Target, antibiotic biosynthesis monooxygenase from Phyllobacteriaceae: MTQQKQRDWDRAPCAFFWEYKVAPEKAAEFEAFYGASGRWAQLYSRSDAFIRTELFRDPDDPTRYRTGDYWKSRDSFLEFLRDYSDPYDELGAECNEISQERTSAGMLLVEV

Starting nanobody, numbered sequentially along the chain as shown: EVQLVESGGGLVQAGGSLRLSCVASGITKPSIFQAWYRQPPGNERDWVATIIRGNTFYADSVKGRFTVSRDNAKNTLYLQMNSLEPEDTATYYCWDMTNNIWGQGTLVTVSS

Computed backbone of the complex, before any changes:
């Protein structure tokens, strides 16, 4: 890829996505943290650069979920991580106590 | 020029261990979001593990066997791989989202 595409990635809207396997009895707790109005989305919304979180459920496998966290740019998410480091680390530690399995992660450039 | 260099790959017997290193040089931003991916022969690149500010996340296939960590003083990302299985055979890549750069990869071959 060219230097021009590298610079575009820094400032283009992006989404961080994750896939999870969640036992049915844990679904409500999972959604309270990872849902579109869940605790992660609430924390992210302190940044003007956060756009939204989307939560998807696989219709063919009700234990499979996907999330997308949408940001105005990669750089803006990095700024959020710097500016809100303590509440980010605290929520992360709390989530480590929740039983869930991750099967995939990535970042994509998006149109918003 | 920003560079990531992976090292520590090699041939190992099933059940064995390896420690991969990823050393960053030429960076101007502290690396706070880094990941390991792997590409099995003839397959797509798969996510292995992520570290964000010290919060660690693992693909289900490696959880409990692999540990990602970071030495901030040396600007080095590590992947400790234990209980290796033939299915772990792949080229392992580090990715630095903070600086948006990939390393060139280090080959891990696990024989039975």
């Amino acid at each position: 890829m060219t230097q021009q595409k590298q610079r575009d990635w820094d400032r283009a809207p992006c989404a961080f996505f994750w896939e999870y396997k969640v036992a049915p009895e844990k679904a409500a707790e999972f959604e309270a943290f990872y849902g579109a109005s869940g605790r992660w989305a609430q924390l992210y919304s302190r940044s003007d650069a956060f756009i939204r979180t989307e939560l998807f459920r696989d219709p063919d496998d009700p234990t499979r979920y996907r999330t997308g966290d949408y940001w105005k740019s990669r750089d803006s998410f990095l700024e959020f991580l710097r500016d809100y480091s303590d509440p980010y680390d605290e929520l992360g530690a709390e989530c480590n106590e929740i039983s869930q399995e991750r099967t995939s992660a990535g970042m994509l450039l998006v149109e918003v | 020029e920003v560079q990531l260099v992976e090292s520590g790959g090699g041939l190992v017997q099933a059940g064995g261990s390896l420690r991969l290193s990823c050393v960053a040089s030429g960076i101007t931003k502290p690396s706070i979001f880094q990941a390991w991916y792997r590409q099995p022969p003839g397959n797509e690149r798969d996510w292995v593990a992520t570290i964000i500010r010290g919060n660690t996340f693992y693909a289900d296939s490696v959880k409990g066997r692999f540990t990602v960590s970071r030495d901030n003083a040396k600007n080095t990302l590590y992947l400790q791989m234990n209980s290796l299985e033939p299915e772990d055979t792949a080229t392992y890549y580090c990715w630095d989202m903070t600086n948006n750069i990939w390393g060139q990869g280090t080959l891990v071959t696990v024989s039975s």

The structures and the changes in binding described here were all computed by a model; none was measured in an experiment.

## T98→F

Position 98 lies in CDR3. In the starting sequence, the binder's T98 packed against the target's L78 and made a hydrogen bond from its backbone to R74. The mutation replaced this small, polar side chain with a large aromatic one.

The variant came out ahead in the prediction, and F98 was carried forward. The new side chain lay against R74, F77, L78 and L81 of the target. The likely reason is size and hydrophobicity: phenylalanine could cover a greasy helix surface that threonine only partly reached.

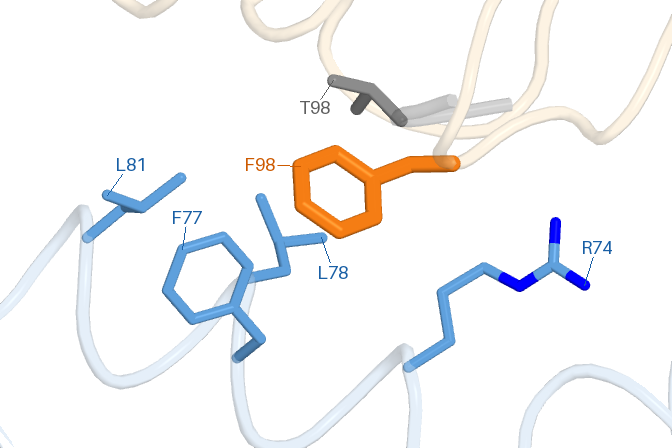
Close-up of T98→F with the target's R74, F77, L78 and L81 in blue, the old side chain in gray and the new one in orange. Only one of the repeated predictions is pictured each time, with dashes for its possible hydrogen bonds; only those that persist from model to model count as bonds in the text.

## F33→M with A59→V

Two mutations were made together. F33, in CDR1, packed on the target's F16 and F77. A59, in CDR2, made only marginal contact with R102. Methionine is flexible and not aromatic; valine is slightly bulkier than alanine.

Predicted affinity decreased sharply, and the parent sequence stayed as it was. The model could not place this variant reliably, so its contacts cannot be read. Losing an aromatic ring beside two target phenylalanines may have hurt, but the pair does not show which mutation was responsible.

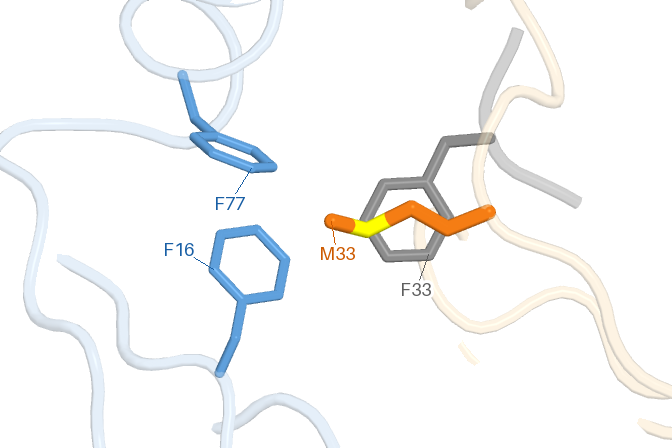
Close-up of F33→M with the target's F16 and F77.

## F57→M

F57, in CDR2, packed on W18 and R102, two strand residues of the target. The mutation exchanged its rigid ring for a flexible, still hydrophobic chain.

This variant was a better predicted binder than the parent sequence, and M57 was kept. It touched the same two target residues, while the binder's neighboring R53 gained packing on Y88. Such a small change in contacts does not really explain the gain, though it shows that an aromatic ring was not needed here.

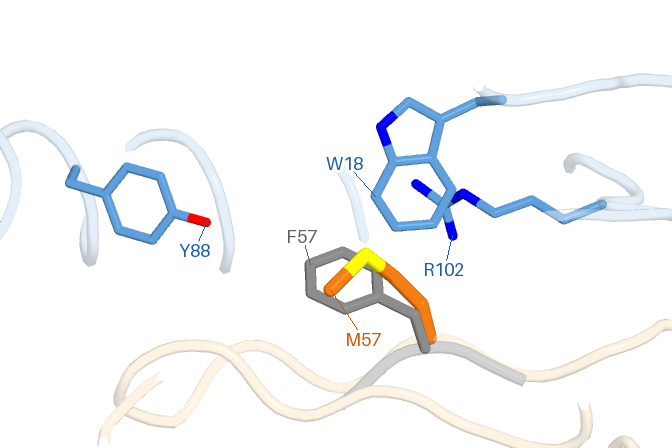
Close-up of F57→M with the target's W18, Y88 and R102.

## R53→Y

R53, in CDR2, did two jobs in the parent sequence: it packed on L81, S85 and Y88 of the target, and its positive charge formed a salt bridge with D89. Tyrosine offered bulk and an aromatic ring but no charge.

The mutation was predicted to weaken binding greatly and was dropped. No trustworthy placement emerged, so the new contacts are unknown. A plausible cause is the loss of the positive charge that had faced D89.

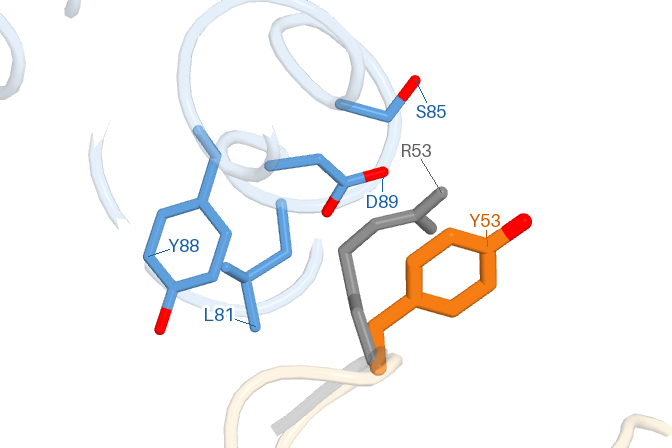
Close-up of R53→Y, laid onto the parent's pose, with the target's L81, S85, Y88 and D89.

## K29→E

In CDR1, K29 formed salt bridges with the target's D10 and D75 and packed on L78. The mutation reversed its charge.

The variant fell far behind in the prediction, and K29 remained. The model again gave no dependable pose. The inference from charge is simple: a glutamate would be repelled by the two aspartates that had attracted the lysine.

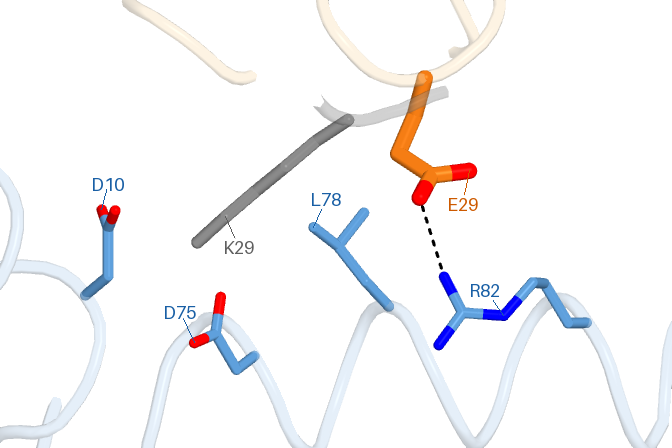
Close-up of K29→E with the target's D10, D75, L78 and R82.

## I52→Y with N99→L

I52, in CDR2, packed on the target's L81 and Y88. N99, in CDR3, had no lasting contact with the target. The first mutation brought in a larger, partly polar ring, the second a hydrophobic side chain.

Together they made a much poorer predicted binder, and neither was kept. The predicted pose was too uncertain to interpret. Tyrosine may have been too bulky for the space isoleucine filled, but the contribution of N99→L cannot be separated.

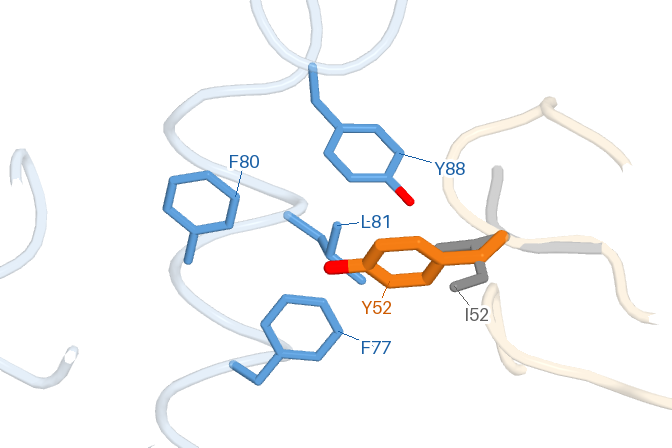
Close-up of I52→Y, laid onto the parent's pose, with the target's F77, F80, L81 and Y88.

## G54→R

G54, in CDR2, had no steady contact with the target. The mutation placed a long, positively charged side chain next to R53, which already paired with D89.

Predicted affinity decreased, and glycine was retained. This happened even though R54 packed on D89 and formed a salt bridge with it, and the binder's W47 gained packing on T103. Elsewhere, the binder's N100 lost its packing on R74. One possible reason is redundancy: D89 already had a positive partner, so a second may have added little.

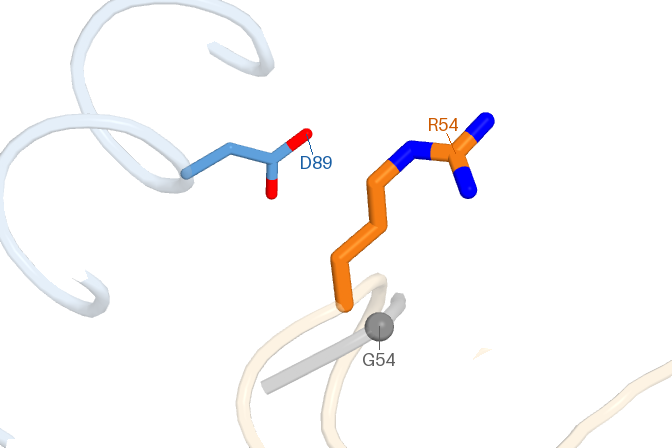
Close-up of G54→R with the target's D89.

## M57→L

The methionine accepted earlier at position 57 packed on the target's W18 and R102. Leucine is also hydrophobic, but shorter and branched.

The variant came out behind the parent sequence in the prediction, so M57 stayed. L57 still packed on W18 but no longer on R102. Its shorter reach probably accounts for the lost contact.

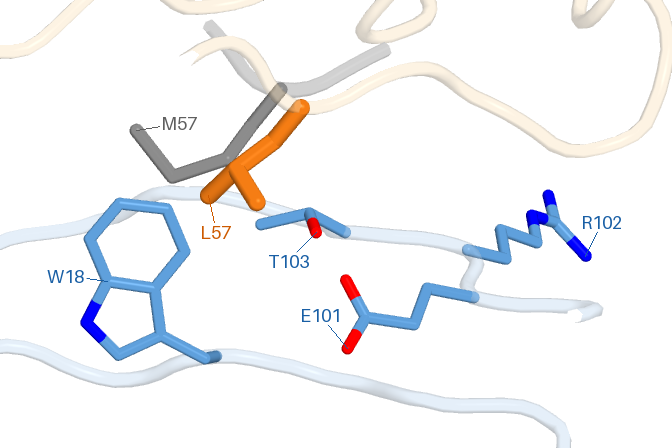
Close-up of M57→L with the target's W18, E101, R102 and T103.

## K29→R with F98→K

This pair kept a positive charge in CDR1, where K29 bridged to D10 and D75 and packed on L78. It also replaced the CDR3 phenylalanine, which covered R74, F77, L78 and L81, with a charged lysine.

The double variant was predicted to bind far more weakly, and both mutations were discarded. Its pose could not be assigned with confidence. A lysine at 98 would suit neither the hydrophobic patch nor the positive R74, which may be the cause, but K29→R was not tested alone.

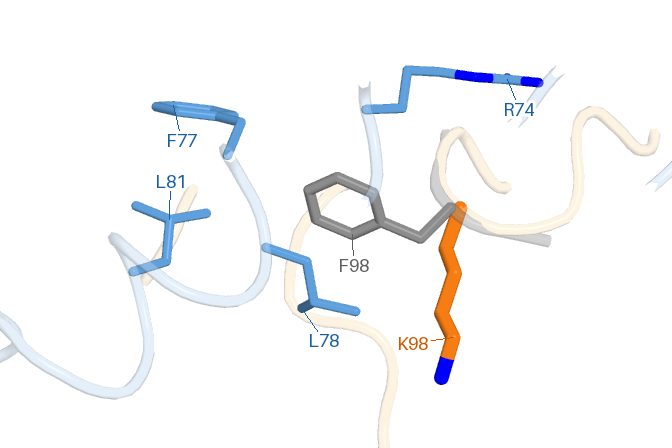
Close-up of F98→K, laid onto the parent's pose, with the target's R74, F77, L78 and L81.

## F33→L

Here position 33 was changed alone. F33 still packed on the target's F16 and F77; leucine is hydrophobic but smaller and has no ring.

The result was a far poorer predicted binder, and F33 was retained. L33 lost both phenylalanines and only grazed W18. The binder's R53 gained a hydrogen bond to the backbone of L81, and N55 gained one to D89, but R53 lost its packing on Y88 and M97 its packing on M107. Leucine was probably too small to fill the aromatic ring's place.

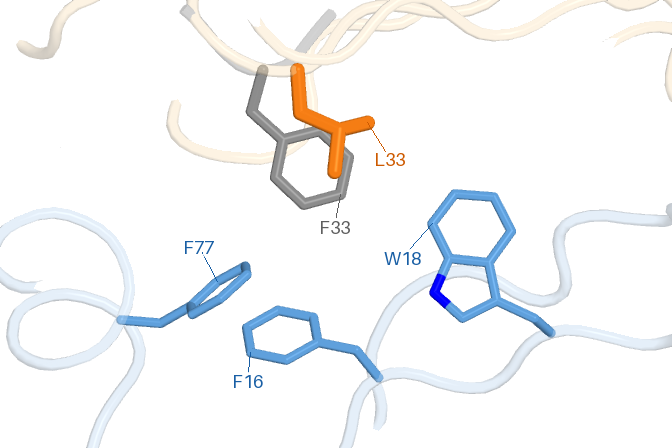
Close-up of F33→L with the target's F16, W18 and F77.

## Y58→E

Y58, in CDR2, sat at the edge of the interface, with slight contact to the target's R102. The mutation replaced its ring with a negative charge.

The variant was predicted to weaken binding, and Y58 was kept. E58 touched R102 as slightly as tyrosine had, so the contacts do not explain the drop. The opposite charges, at least, did not form a salt bridge.

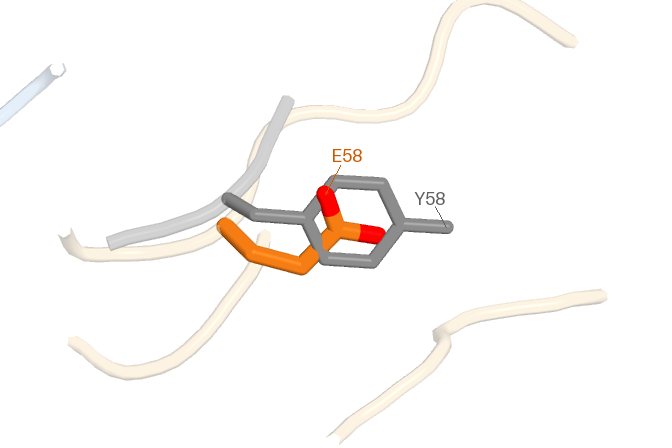
Close-up of Y58→E, where no target residue is close enough to be drawn.

## R53→K

This mutation kept the positive charge at position 53, where arginine packed on L81, S85 and Y88 and bridged to D89.

Predicted affinity fell, though not as steeply as with tyrosine, and the parent sequence was unchanged. K53 kept all the packing and gained a hydrogen bond to S85, but lost the salt bridge to D89. The binder's N100 also gained packing on Q6. The missing salt bridge is the likeliest reason for the decline.

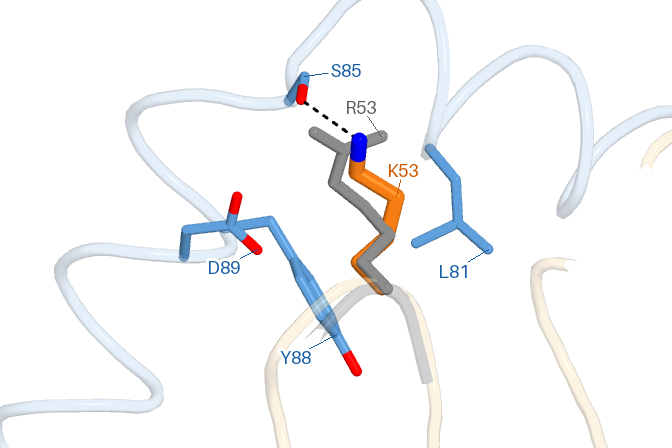
Close-up of R53→K with the target's L81, S85, Y88 and D89.

## A59→H with N100→E

A59, in CDR2, barely reached the target's R102. N100, in CDR3, packed on W9 and R74. The mutations gave position 59 a larger, polar ring and position 100 a negative charge.

The double variant was predicted to strengthen binding, and both mutations joined the parent sequence. H59 packed on T103. E100 formed a salt bridge with R74 while still packing on it, but lost W9 and sat near the like-charged D10. The new salt bridge may have helped, yet the gain cannot be assigned to either mutation.

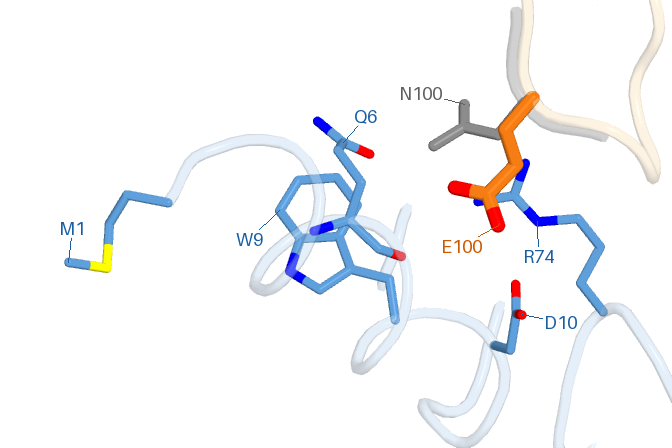
Close-up of N100→E with the target's M1, Q6, W9, D10 and R74.

## K29→E with F98→T

This pair reversed the charge that bridged to D10 and D75, and returned position 98 to its original threonine in place of the phenylalanine on R74, F77, L78 and L81.

The variant dropped far behind in the prediction, and neither mutation was kept. E29 made no steady contact, and T98 reached only L78. The binder's M97 gained packing on L78, but P30 lost its packing there and R53 lost Y88. Lost charge pairing and lost hydrophobic cover both fit the result; their shares are unknown.

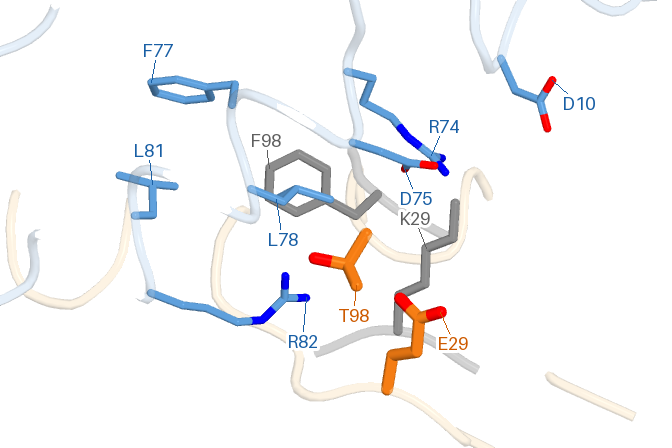
Close-up of K29→E and F98→T with the target's D10, R74, D75, F77, L78, L81 and R82.

## Y58→L

Y58 still made only slight contact with R102. Leucine removed both its ring and its hydroxyl group.

Binding was predicted to be much weaker, and tyrosine stayed. The whole pose shifted: L58 had no steady contact, H59 lost T103, and D60 lost its backbone hydrogen bonding with R102, along with its unfavorable closeness to E101. Y58 may therefore matter more for supporting its neighbors than for touching the target.

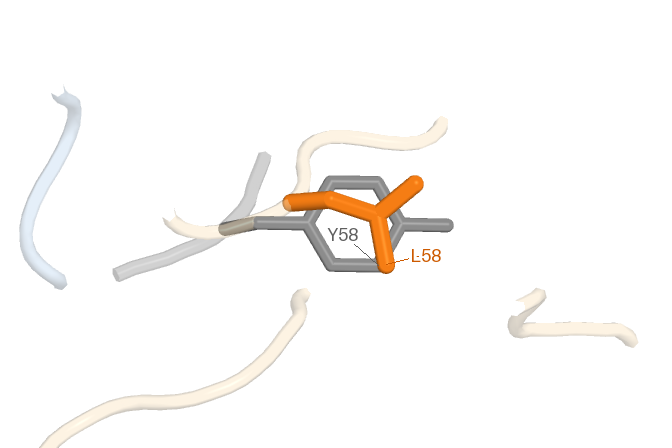
Close-up of Y58→L, where no target residue is close enough to be drawn.

## I52→L

I52 packed on the target's L81 and Y88. Leucine has the same size and hydrophobicity but branches at a different point.

Even so, the variant was a far poorer predicted binder, and I52 remained. L52 kept Y88 but lost L81, and the binder's N55 lost its packing on Y88. Side-chain shape, rather than hydrophobicity, seems the likelier cause.

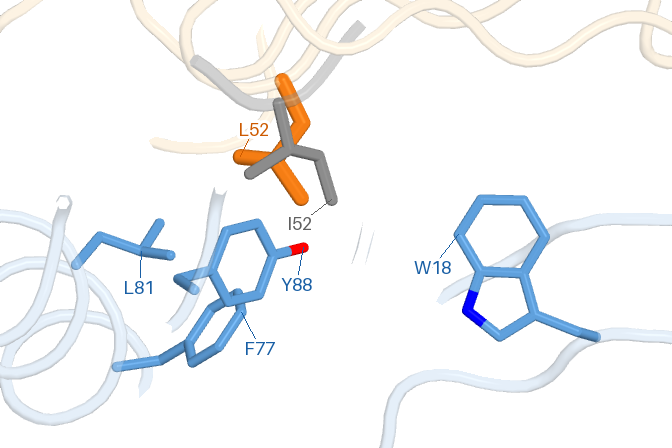
Close-up of I52→L with the target's W18, F77, L81 and Y88.

## F98→Y

F98 packed on R74, F77, L78 and L81. Tyrosine kept the aromatic ring and added a hydroxyl group.

Predicted affinity decreased greatly, and F98 was kept. The model reached no firm pose, so the contacts cannot explain why. The added polar group may have been unwelcome on this largely hydrophobic surface.

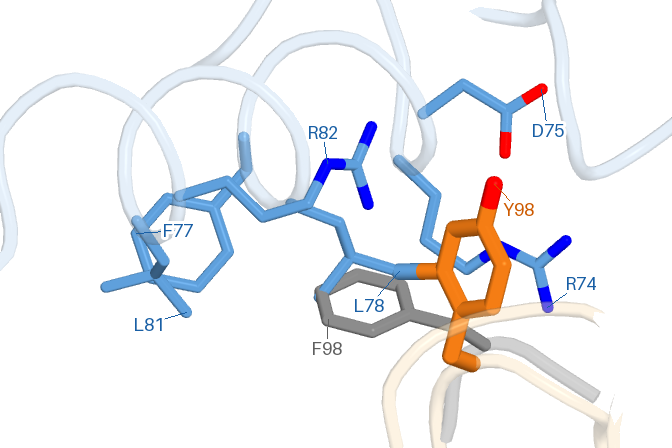
Close-up of F98→Y with the target's R74, D75, F77, L78, L81 and R82.

## The best sequence

The best predicted binder carried F57→M, A59→H, T98→F and N100→E, and came out far ahead of the starting sequence in the prediction.

Best nanobody: EVQLVESGGGLVQAGGSLRLSCVASGITKPSIFQAWYRQPPGNERDWVATIIRGNTMYHDSVKGRFTVSRDNAKNTLYLQMNSLEPEDTATYYCWDMFNEIWGQGTLVTVSS

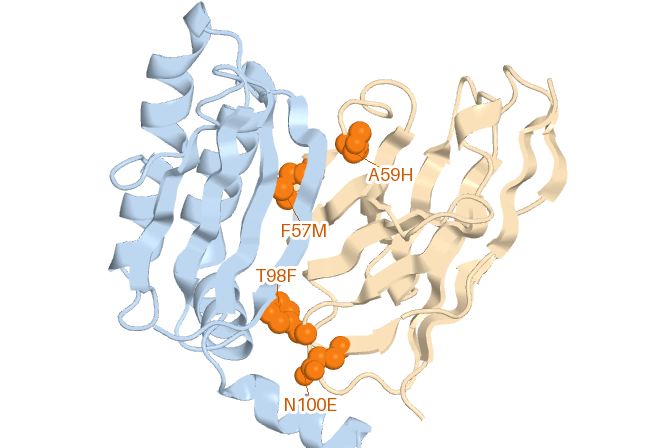
The whole final complex, with the target in pale blue, the binder in pale orange and the side chains that differ from the start as orange spheres.

## What this target wants from a binder

The predictions favor a hydrophobic core flanked by well-placed charges. Against the target's F77, L78 and L81, phenylalanine at 98 did better than threonine or tyrosine. Phenylalanine at 33 suited F16 and F77, and leucine there was much worse. Isoleucine at 52 fitted L81 and Y88 in a way leucine did not. At 57, beside W18 and R102, methionine was preferred to both phenylalanine and leucine.

The charges should complement the target's own. Position 29 needs a positive charge facing D10 and D75; lysine served, and arginine was tried only alongside another mutation. Position 53 favors arginine, which combines packing with a salt bridge to D89; lysine was weaker and tyrosine far worse. Glutamate at 100 can pair with R74, but it was tested only together with histidine at 59, so the credit remains shared.

The predictions advise against negative charge at 29, smaller side chains at 33, and replacing Y58, even though it hardly touches the target. They also caution that an added contact is not always a gain: arginine at 54 formed a new salt bridge with D89 and was still predicted to bind less well.